Side-chain substitutions in a minibinder against a DUF2383 protein

The target, a DUF2383 domain-containing protein from a Gammaproteobacteria bacterium: MDTDMNWQEITDKLLKREWSAVETYQQVLHKAREELARNAEFQELATILSDHQQAASQLEARMQQPERRADGCFGGWGTWSKVVMGAASIFGDRVVLRALKAGEESGSKRYQEVLEATTAMPAELKPLFLDQLAKQQAHIRALDGLISRRLDLPIEPGT

The starting binder, 63 residues with three helices: DDEDEEREALYAFLMKIIRRLASNDDDDDDDDEEEITEVLRYLLDDMDDDELRDAIRAAQAAA

Predicted structure:
């Protein structure tokens, strides 16, 4: 069992997901300034972006090989961004919040799976992964709140 | 059963669009496709029937 290389690969995958989240929220916030008028909604999304930026920074600090960190093209690893922005271009911003929530649910699942692994985990990684899981669960709740407030806007009766 | 077919149709449509975007990006990773699929499943599971119908209507208008 290659325990040190395994945890570096796990950390690298989590880092690439956090970079994807950063890119996605940056693009959503750019579009939100053009299409979403409310400052409170913008600030909540900006806070979530800041959390993902911090997560990426903390995961980067745990990467020991620069070529691994640079191996991911930020734009090329923007899977969440493609889903979210593609949905937004077709369905409008009501779907954007649900797509962001879906991405947070996927990320939360990845952190849960890593924490449930029985392989020996370096002592400094467990608190980091626990913190990120808690943050992503909080993001899911924050996004649920944003979705609920938008569903209270005038919408077609009987829908 | 009709609701399942509507969800599968929307899923297939979104996957087609997203795969086109991914191919243009020269980012053809197996992990990317699995990640896209998972995100789309969470997205569609979160939509109610009215939202799904609105999304299909919007997709048809955009096409």
């Amino acid at each position: 069992m290659d325990t040190d290389m395994n945890w570096q690969e796990i950390t690298d995958k989590l880092l690439k997901r956090e970079w994807s989240a950063v890119e996605t929220y940056q693009q959503v916030l750019h579009k939100a300034r053009e299409e979403l008028a409310r400052n409170a909604e913008f600030q909540e999304l900006a806070t979530i972006l800041s959390d993902h930026q911090q997560a990426a920074s903390q995961l980067e600090a745990r990467m020991q090989q620069p070529e691994r960190r640079a191996d991911g093209c930020f734009g090329g690893w923007g899977t969440w961004s493609k889903v979210v922005m593609g949905a937004a271009s077709i369905f409008g911003d009501r779907v954007v919040l649900r797509a962001l929530k879906a991405g947070e649910e996927s990320g939360s699942k990845r952190y849960q799976e890593v924490l449930e692994a029985t392989t020996a985990m370096p002592a400094e990684l467990k608190p980091l992964f626990l913190d990120q899981l808690a943050k992503q669960q909080a993001h899911i709740r924050a996004l649920d709140g944003l979705i609920s407030r938008r569903l209270d806007l005038p919408i077609e009766p009987g829908t | 059963d009709d609701e399942d077919e509507e969800r599968e149709a929307l899923y297939a449509f979104l996957m087609k669009i997203i795969r086109r975007l991914a191919s243009n990006d020269d980012d053809d990773d197996d992990d990317d496709e699995e990640e896209i699929t998972e995100v789309l499943r969470y997205l569609l599971d979160d939509m109610d029937d009215d939202e799904l119908r609105d999304a299909i209507r919007a997709a048809q208008a955009a096409a």

Nothing here was measured; every structure and outcome is a computed prediction. The target's site was largely helical, with a nonpolar patch (V83, I90, F91, A102) bordered by basic residues (R17, K82, R98, K101, K109, R110). Each mutant was built on and compared with the reference, meaning the best design up to that point. All substitutions were in the binder.

The A22->G/E38->S/Y42->D/A55->F mutant was assessed against the starting design, and its predicted binding was judged worse. It could not be placed reliably on the target, so only the old contacts offer clues. In helix 2, E38 had formed salt bridges with target K109 and R110, and Y42 had covered target A102, E105 and S106. Shortening both plausibly gave up those interactions, while phenylalanine at 55 may have crowded target F91.

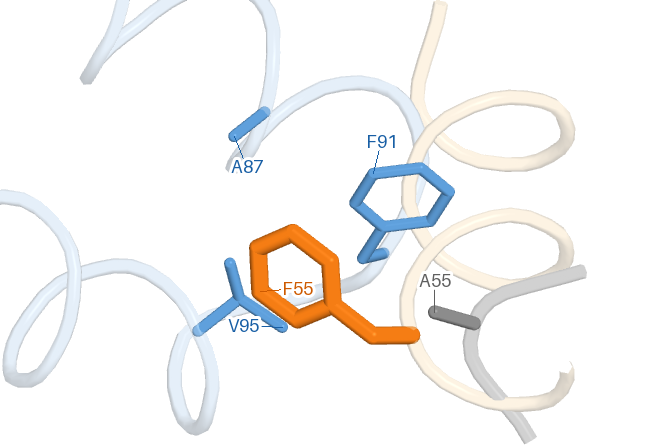
A55->F laid onto the earlier pose near target A87, F91 and V95, with the old side chain gray, the new one orange and target residues blue. These views use one predicted model apiece and draw its polar contacts as dashes; the text goes by what most predictions agree on, which may be fewer bonds.

L10->Y/A22->S/I36->T/E51->W left the predicted hold on the target looser, with no dependable binding mode. I36 in helix 2 had rested against target T79 and V83, and E51 in helix 3 had paired with target R98. Threonine offers less nonpolar surface and tryptophan has no charge, so either could have contributed.

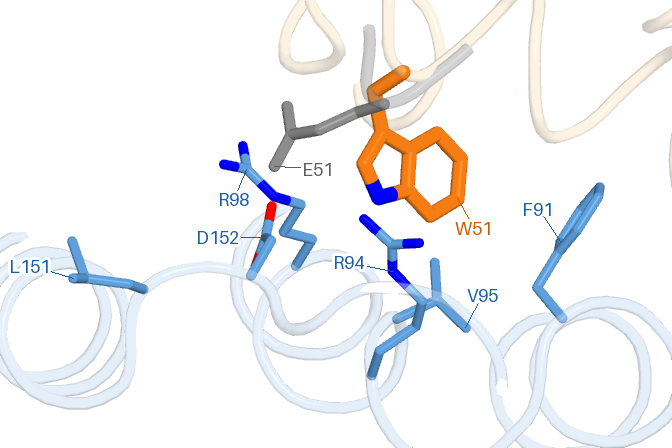
E51->W near target F91, R94, V95 and R98.

For D31->E/V39->I, binding was expected to be stronger, and this mutant became the reference. Loop residue D31 had lacked a steady partner, whereas glutamate, one methylene longer, reached target K13 to form a salt bridge. In helix 2, isoleucine kept valine's contacts with target V83 and A102 and added W80 and G103, suggesting that it filled spare room. Either small extension could explain the gain.

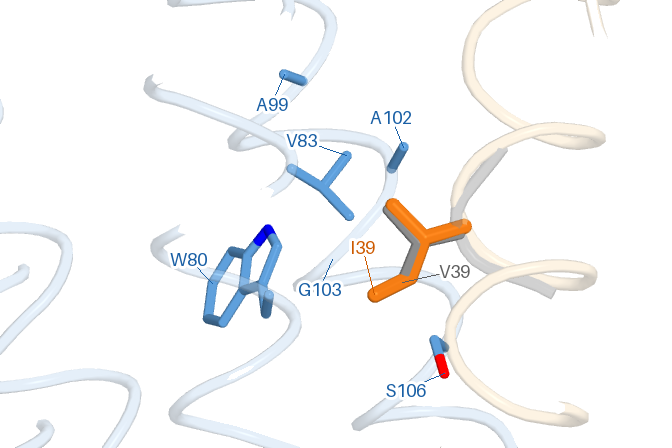
V39->I among target W80, V83, A102 and G103.

With D54->W/A58->Y engineered into helix 3, the target was predicted to find the binder an essentially unchanged partner, so the reference stayed. D54 had only grazed target R94, and tryptophan found no lasting contact. Tyrosine at 58 met target I90 and F91, just as alanine had. The extra bulk apparently added little.

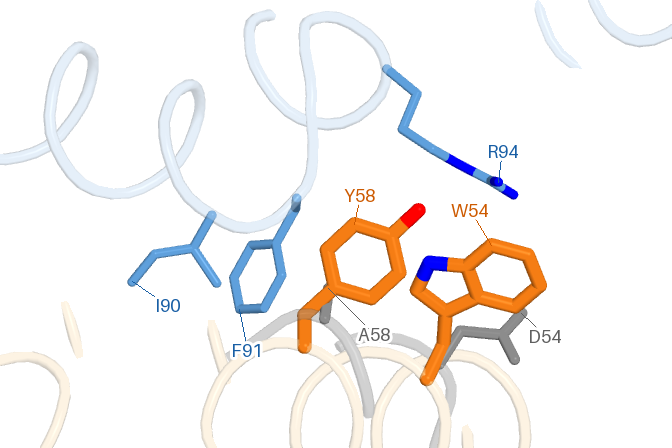
D54->W and A58->Y near target I90, F91 and R94.

Mutant Y42->F/D46->N behaved in the prediction as a severely compromised binder, without a trustworthy placement. D46 in helix 2 had formed salt bridges with target R98 and K101, plus a backbone hydrogen bond with R98. Losing its charge may have cost more than was saved in repulsion from nearby target D144. Y42 lost its hydroxyl at the same time, so the cause remained ambiguous.

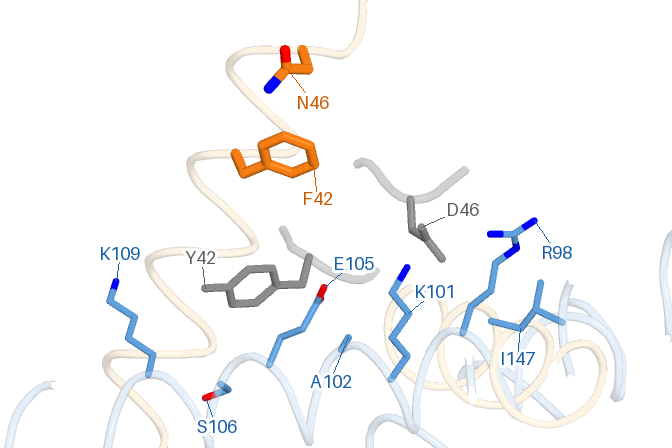
Y42->F and D46->N laid onto the earlier pose beside target R98, K101, A102, E105 and S106.

The effect of I18->T/D27->E on predicted binding was roughly neutral, and neither substitution was kept. In helix 1, position 18 traded contact with target V83 for K82, while loop position 27 had no steady partner with either acid. Position 18 thus seemed to tolerate a smaller, more polar side chain.

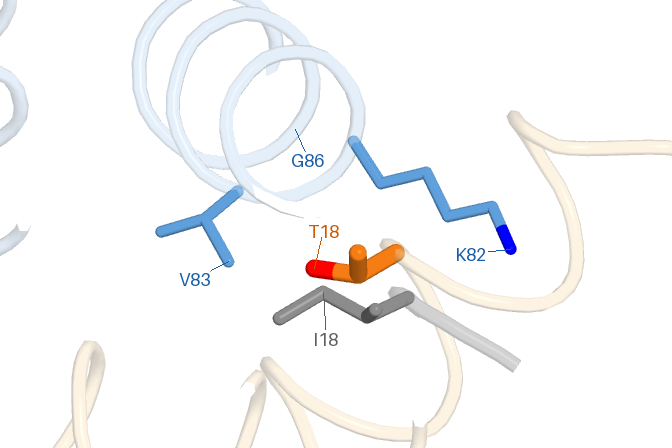
I18->T beside target K82, V83 and G86.

When D32->R/L43->N was compared with the reference, its predicted binding was judged far worse, and no convincing complex emerged. Loop residue D32 had touched target G75, and L43 in helix 2 had lain against target R98. Arginine brought positive charge toward an already basic site, while asparagine removed nonpolar surface suited to the stem of that target side chain. Both were plausible liabilities.

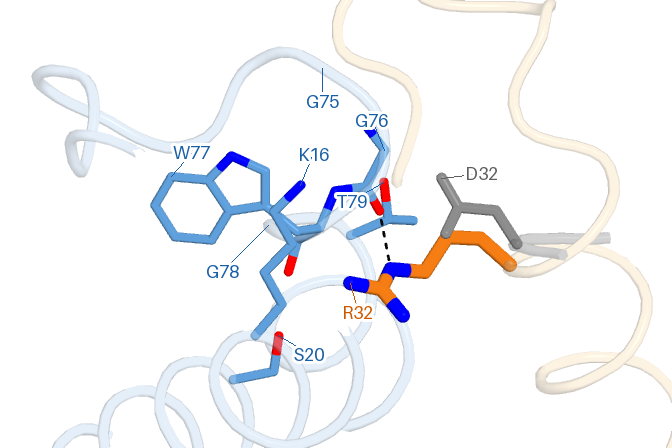
D32->R near target K16, S20, G75 and T79.

I17->V/A58->H left the modelled hold about as it was, and the reference stood. Valine in helix 1 preserved the contact with target I90. Histidine in helix 3 also touched I90 but lost alanine's contact with target F91. Neither position appeared to demand an exact shape.

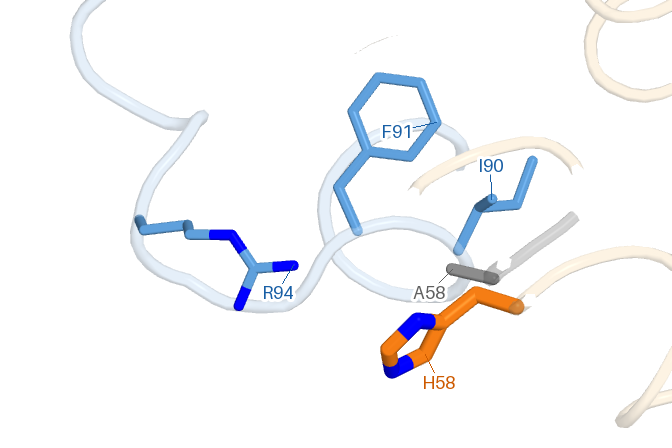
A58->H near target I90, F91 and R94.

For I18->K/L21->E, binding was expected to be weaker than the reference's. Lysine still touched target V83, and glutamate lay against target K82, which leucine had only brushed, but formed no salt bridge. Other contacts were reshuffled, with binder F13 replacing I17 against target I90. Two new charges on helix 1 may have had to shed water without finding compensating partners.

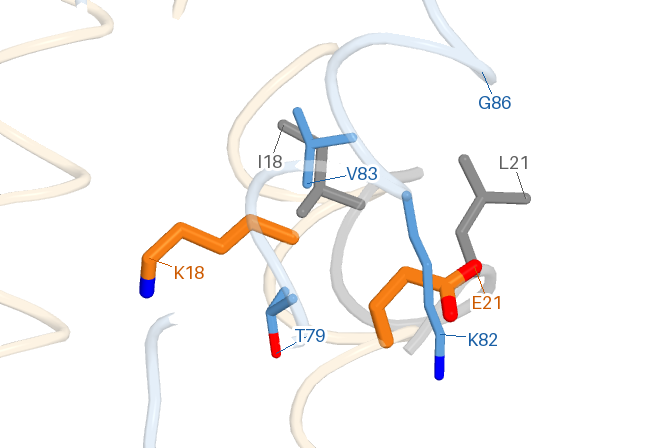
I18->K and L21->E beside target T79, K82, V83 and G86.

With E31->R/Y42->R built in, the target was predicted to find the binder a much looser partner, of uncertain orientation. The first substitution put a positive charge where a salt bridge to target K13 had been. The second replaced the ring over target A102, E105 and S106 with a flexible cation near K101 and K109. Repulsion and lost packing probably both mattered.

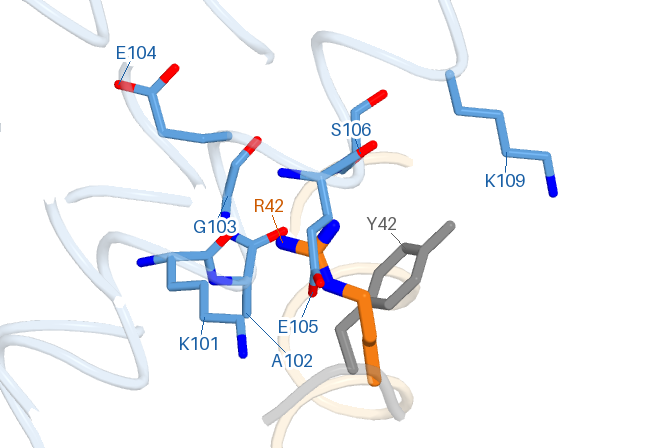
Y42->R laid onto the earlier pose near target K101, A102, E105, S106 and K109.

Mutant E35->L/E38->W/I39->Y/A59->V was modelled as a badly compromised binder with no settled position. It removed two helix 2 acids that had paired with target R17 and K109. Tyrosine may also have been too large for the space I39 occupied between target W80, V83 and A102. Any effect of valine at 59, beside target F91, could not be separated out.

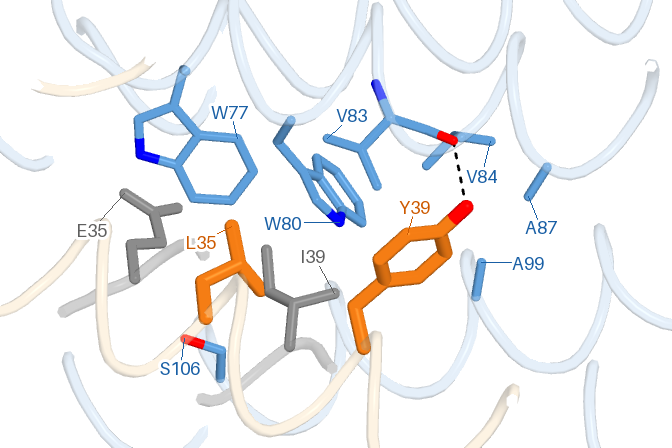
I39->Y and E35->L near target W77, W80, V83 and S106.

The effect of I36->H/E38->S on computed binding was strongly detrimental, leaving the complex ill defined. Histidine put a polar ring where isoleucine had fitted against target T79 and V83. Serine could not reproduce the salt bridge from E38 to target K109, and was perhaps too short to keep the hydrogen bond to target S106.

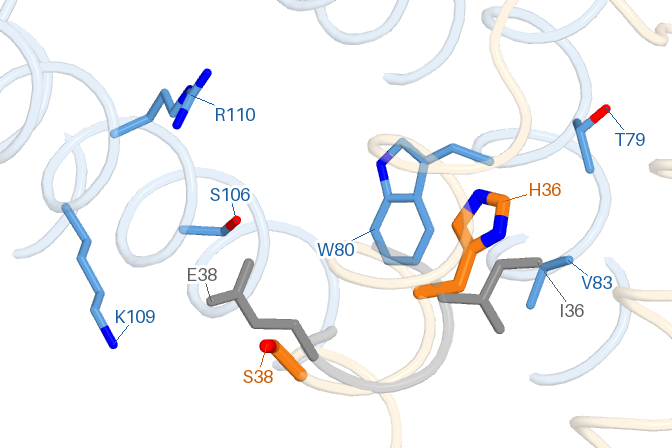
I36->H and E38->S near target T79, V83, S106 and K109.

The L14->F/L21->A/A22->R/D25->N mutant was weighed against the reference and its predicted binding judged better, so all four substitutions were carried forward. In helix 1, L14 had touched only target F91, whereas phenylalanine spanned V83, A87 and F91. A21 settled against target K82, while R22 and N25 made only glancing contacts, and the salt bridge from D25 to K82 disappeared. Elsewhere, binder F13 reached target F91 and binder E51 gained a salt bridge to target R94. Broader coverage of the nonpolar patch is an attractive explanation, although F14 was not tested alone.

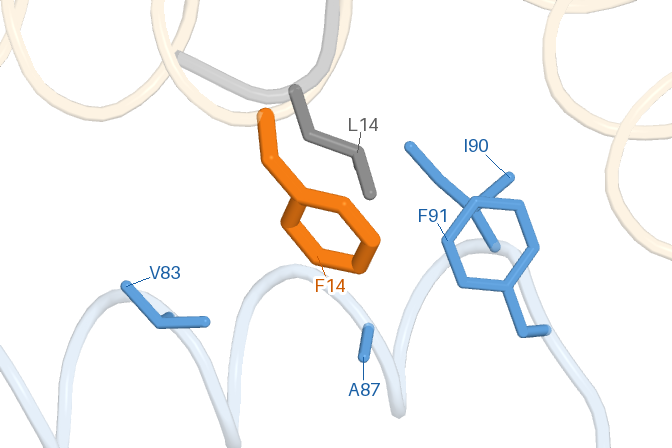
L14->F beside target V83, A87, I90 and F91.

A21->K/E51->Q left the predicted hold looser than the new reference's, and the binder shifted. Lysine lost alanine's contact with target K82, possibly through like-charge repulsion. Glutamine still touched target R98 but gave up the salt bridges to R94 and R98, and binder D46 lost its backbone hydrogen bond to R98. The charge at 51 therefore seemed useful.

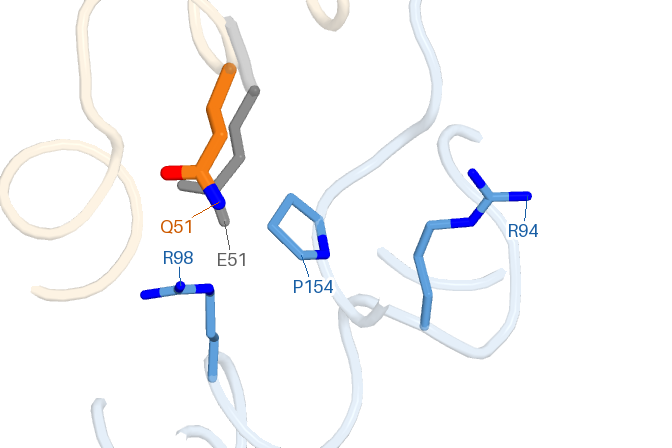
E51->Q beside target R94 and R98.

For F14->Y/D46->A/E51->D/A55->G, binding was expected to be far weaker, and no reliable arrangement was found. Alanine removed the acid paired with target R98 and K101, and aspartate shortened the one reaching R94 and R98. Tyrosine may have pushed a hydroxyl into the nonpolar patch, while glycine removed a methyl from beside target F91 and could have loosened helix 3.

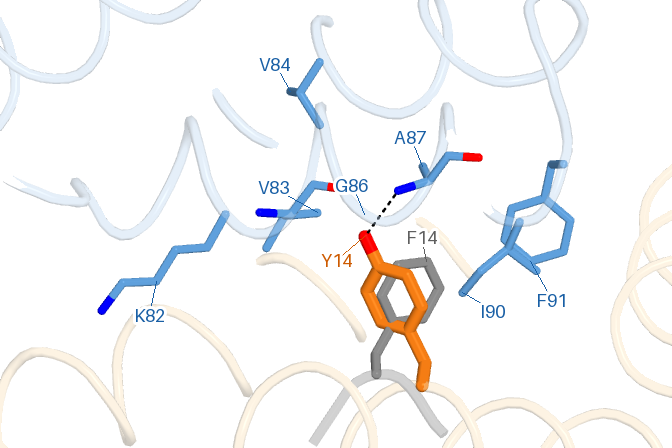
F14->Y near target V83, A87, I90 and F91.

With A21->K/D32->P/Y42->V/A59->F introduced, the target was predicted to find the binder a far looser partner, and its placement was unresolved. Valine probably could not cover target A102, E105 and S106 as tyrosine had. Lysine near target K82, a rigid proline in the loop and added bulk beside target F91 were further possible causes.

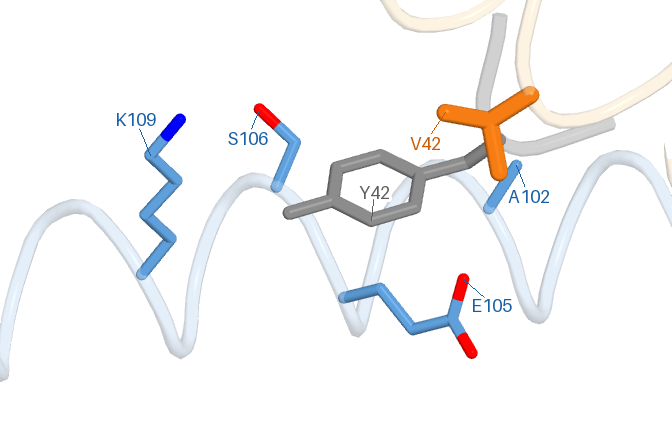
Y42->V near target A102, E105, S106 and K109.

Mutant I17->M/I18->V behaved in the prediction as a greatly improved binder and became the reference. I17 had by then lost steady contact, whereas the longer, flexible methionine reached target V83 and G86. Valine at 18 kept V83 but released target T79. Binder L10 now met target F91, binder A21 met T79, and binder E31 exchanged its salt bridge with target K13 for a hydrogen bond to S20. Together, the two substitutions may have seated helix 1 more snugly.

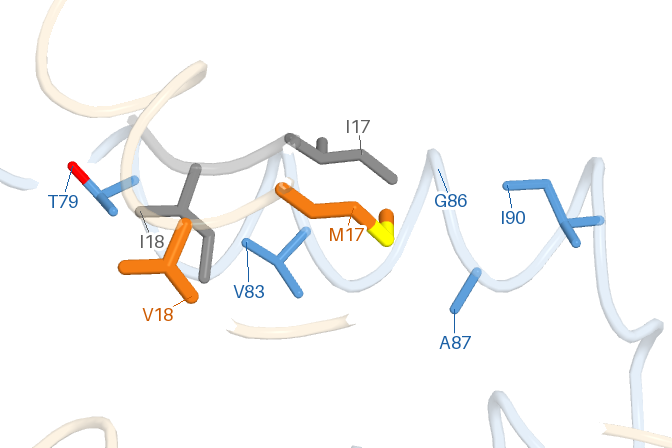
I17->M and I18->V beside target T79, V83, G86 and I90.

The effect of R22->M/Y42->F on predicted binding was strongly detrimental. Position 22 moved from target T79 to K82 and V83, and the binder shifted, separating its L10, F13 and F14 from target F91, I90 and V83, respectively, despite gains elsewhere. Phenylalanine kept all of tyrosine's partners, so the contacts did not reveal a role for the hydroxyl. Methionine may have drawn helix 1 out of place, though both mutants containing F42 fared badly.

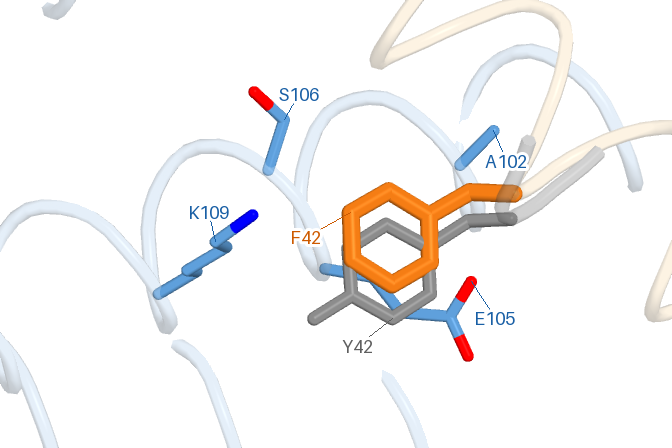
Y42->F beside target A102, E105, S106 and K109.

The best design combined L14->F/I17->M/I18->V/L21->A/A22->R/D25->N/D31->E/V39->I. It was predicted to bind far better than the start, with a confidently modelled interface.

Its sequence: DDEDEEREALYAFFMKMVRRARSNNDDDDDEDEEEITEILRYLLDDMDDDELRDAIRAAQAAA

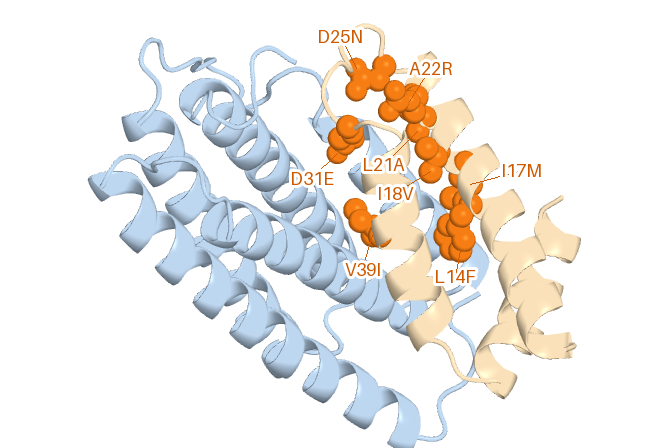
The final complex, with the target pale blue, the binder pale orange and side chains that differ from the start as orange spheres.

The predictions favored a binder that covered the target's nonpolar patch with well-fitted hydrophobic side chains. In helix 1, these were aromatic F14, flexible M17 and compact V18, spread over target V83, G86, A87 and F91. In helix 2, branched I36 and I39 met target W80, and Y42 lay across target A102, E105 and S106. Alanines in helix 3 sufficed against target I90 and F91, and larger residues at 58 brought no evident benefit.

Around that patch, the predictions favored acids facing the basic rim: binder E35 with target R17, E38 with K109 and R110, D46 with R98 and K101, and E51 with R94 and R98, alongside a hydrogen-bonding glutamate at loop position 31. They disfavored mutants that removed those acids, replaced Y42, put polar residues at 36 or 43 or tyrosine at 39, or added positive charge at 18, 21, 31 or 32. Because substitutions always came in groups, each preference is an inference, but together they point to a close nonpolar fit at the center with negative charge around it.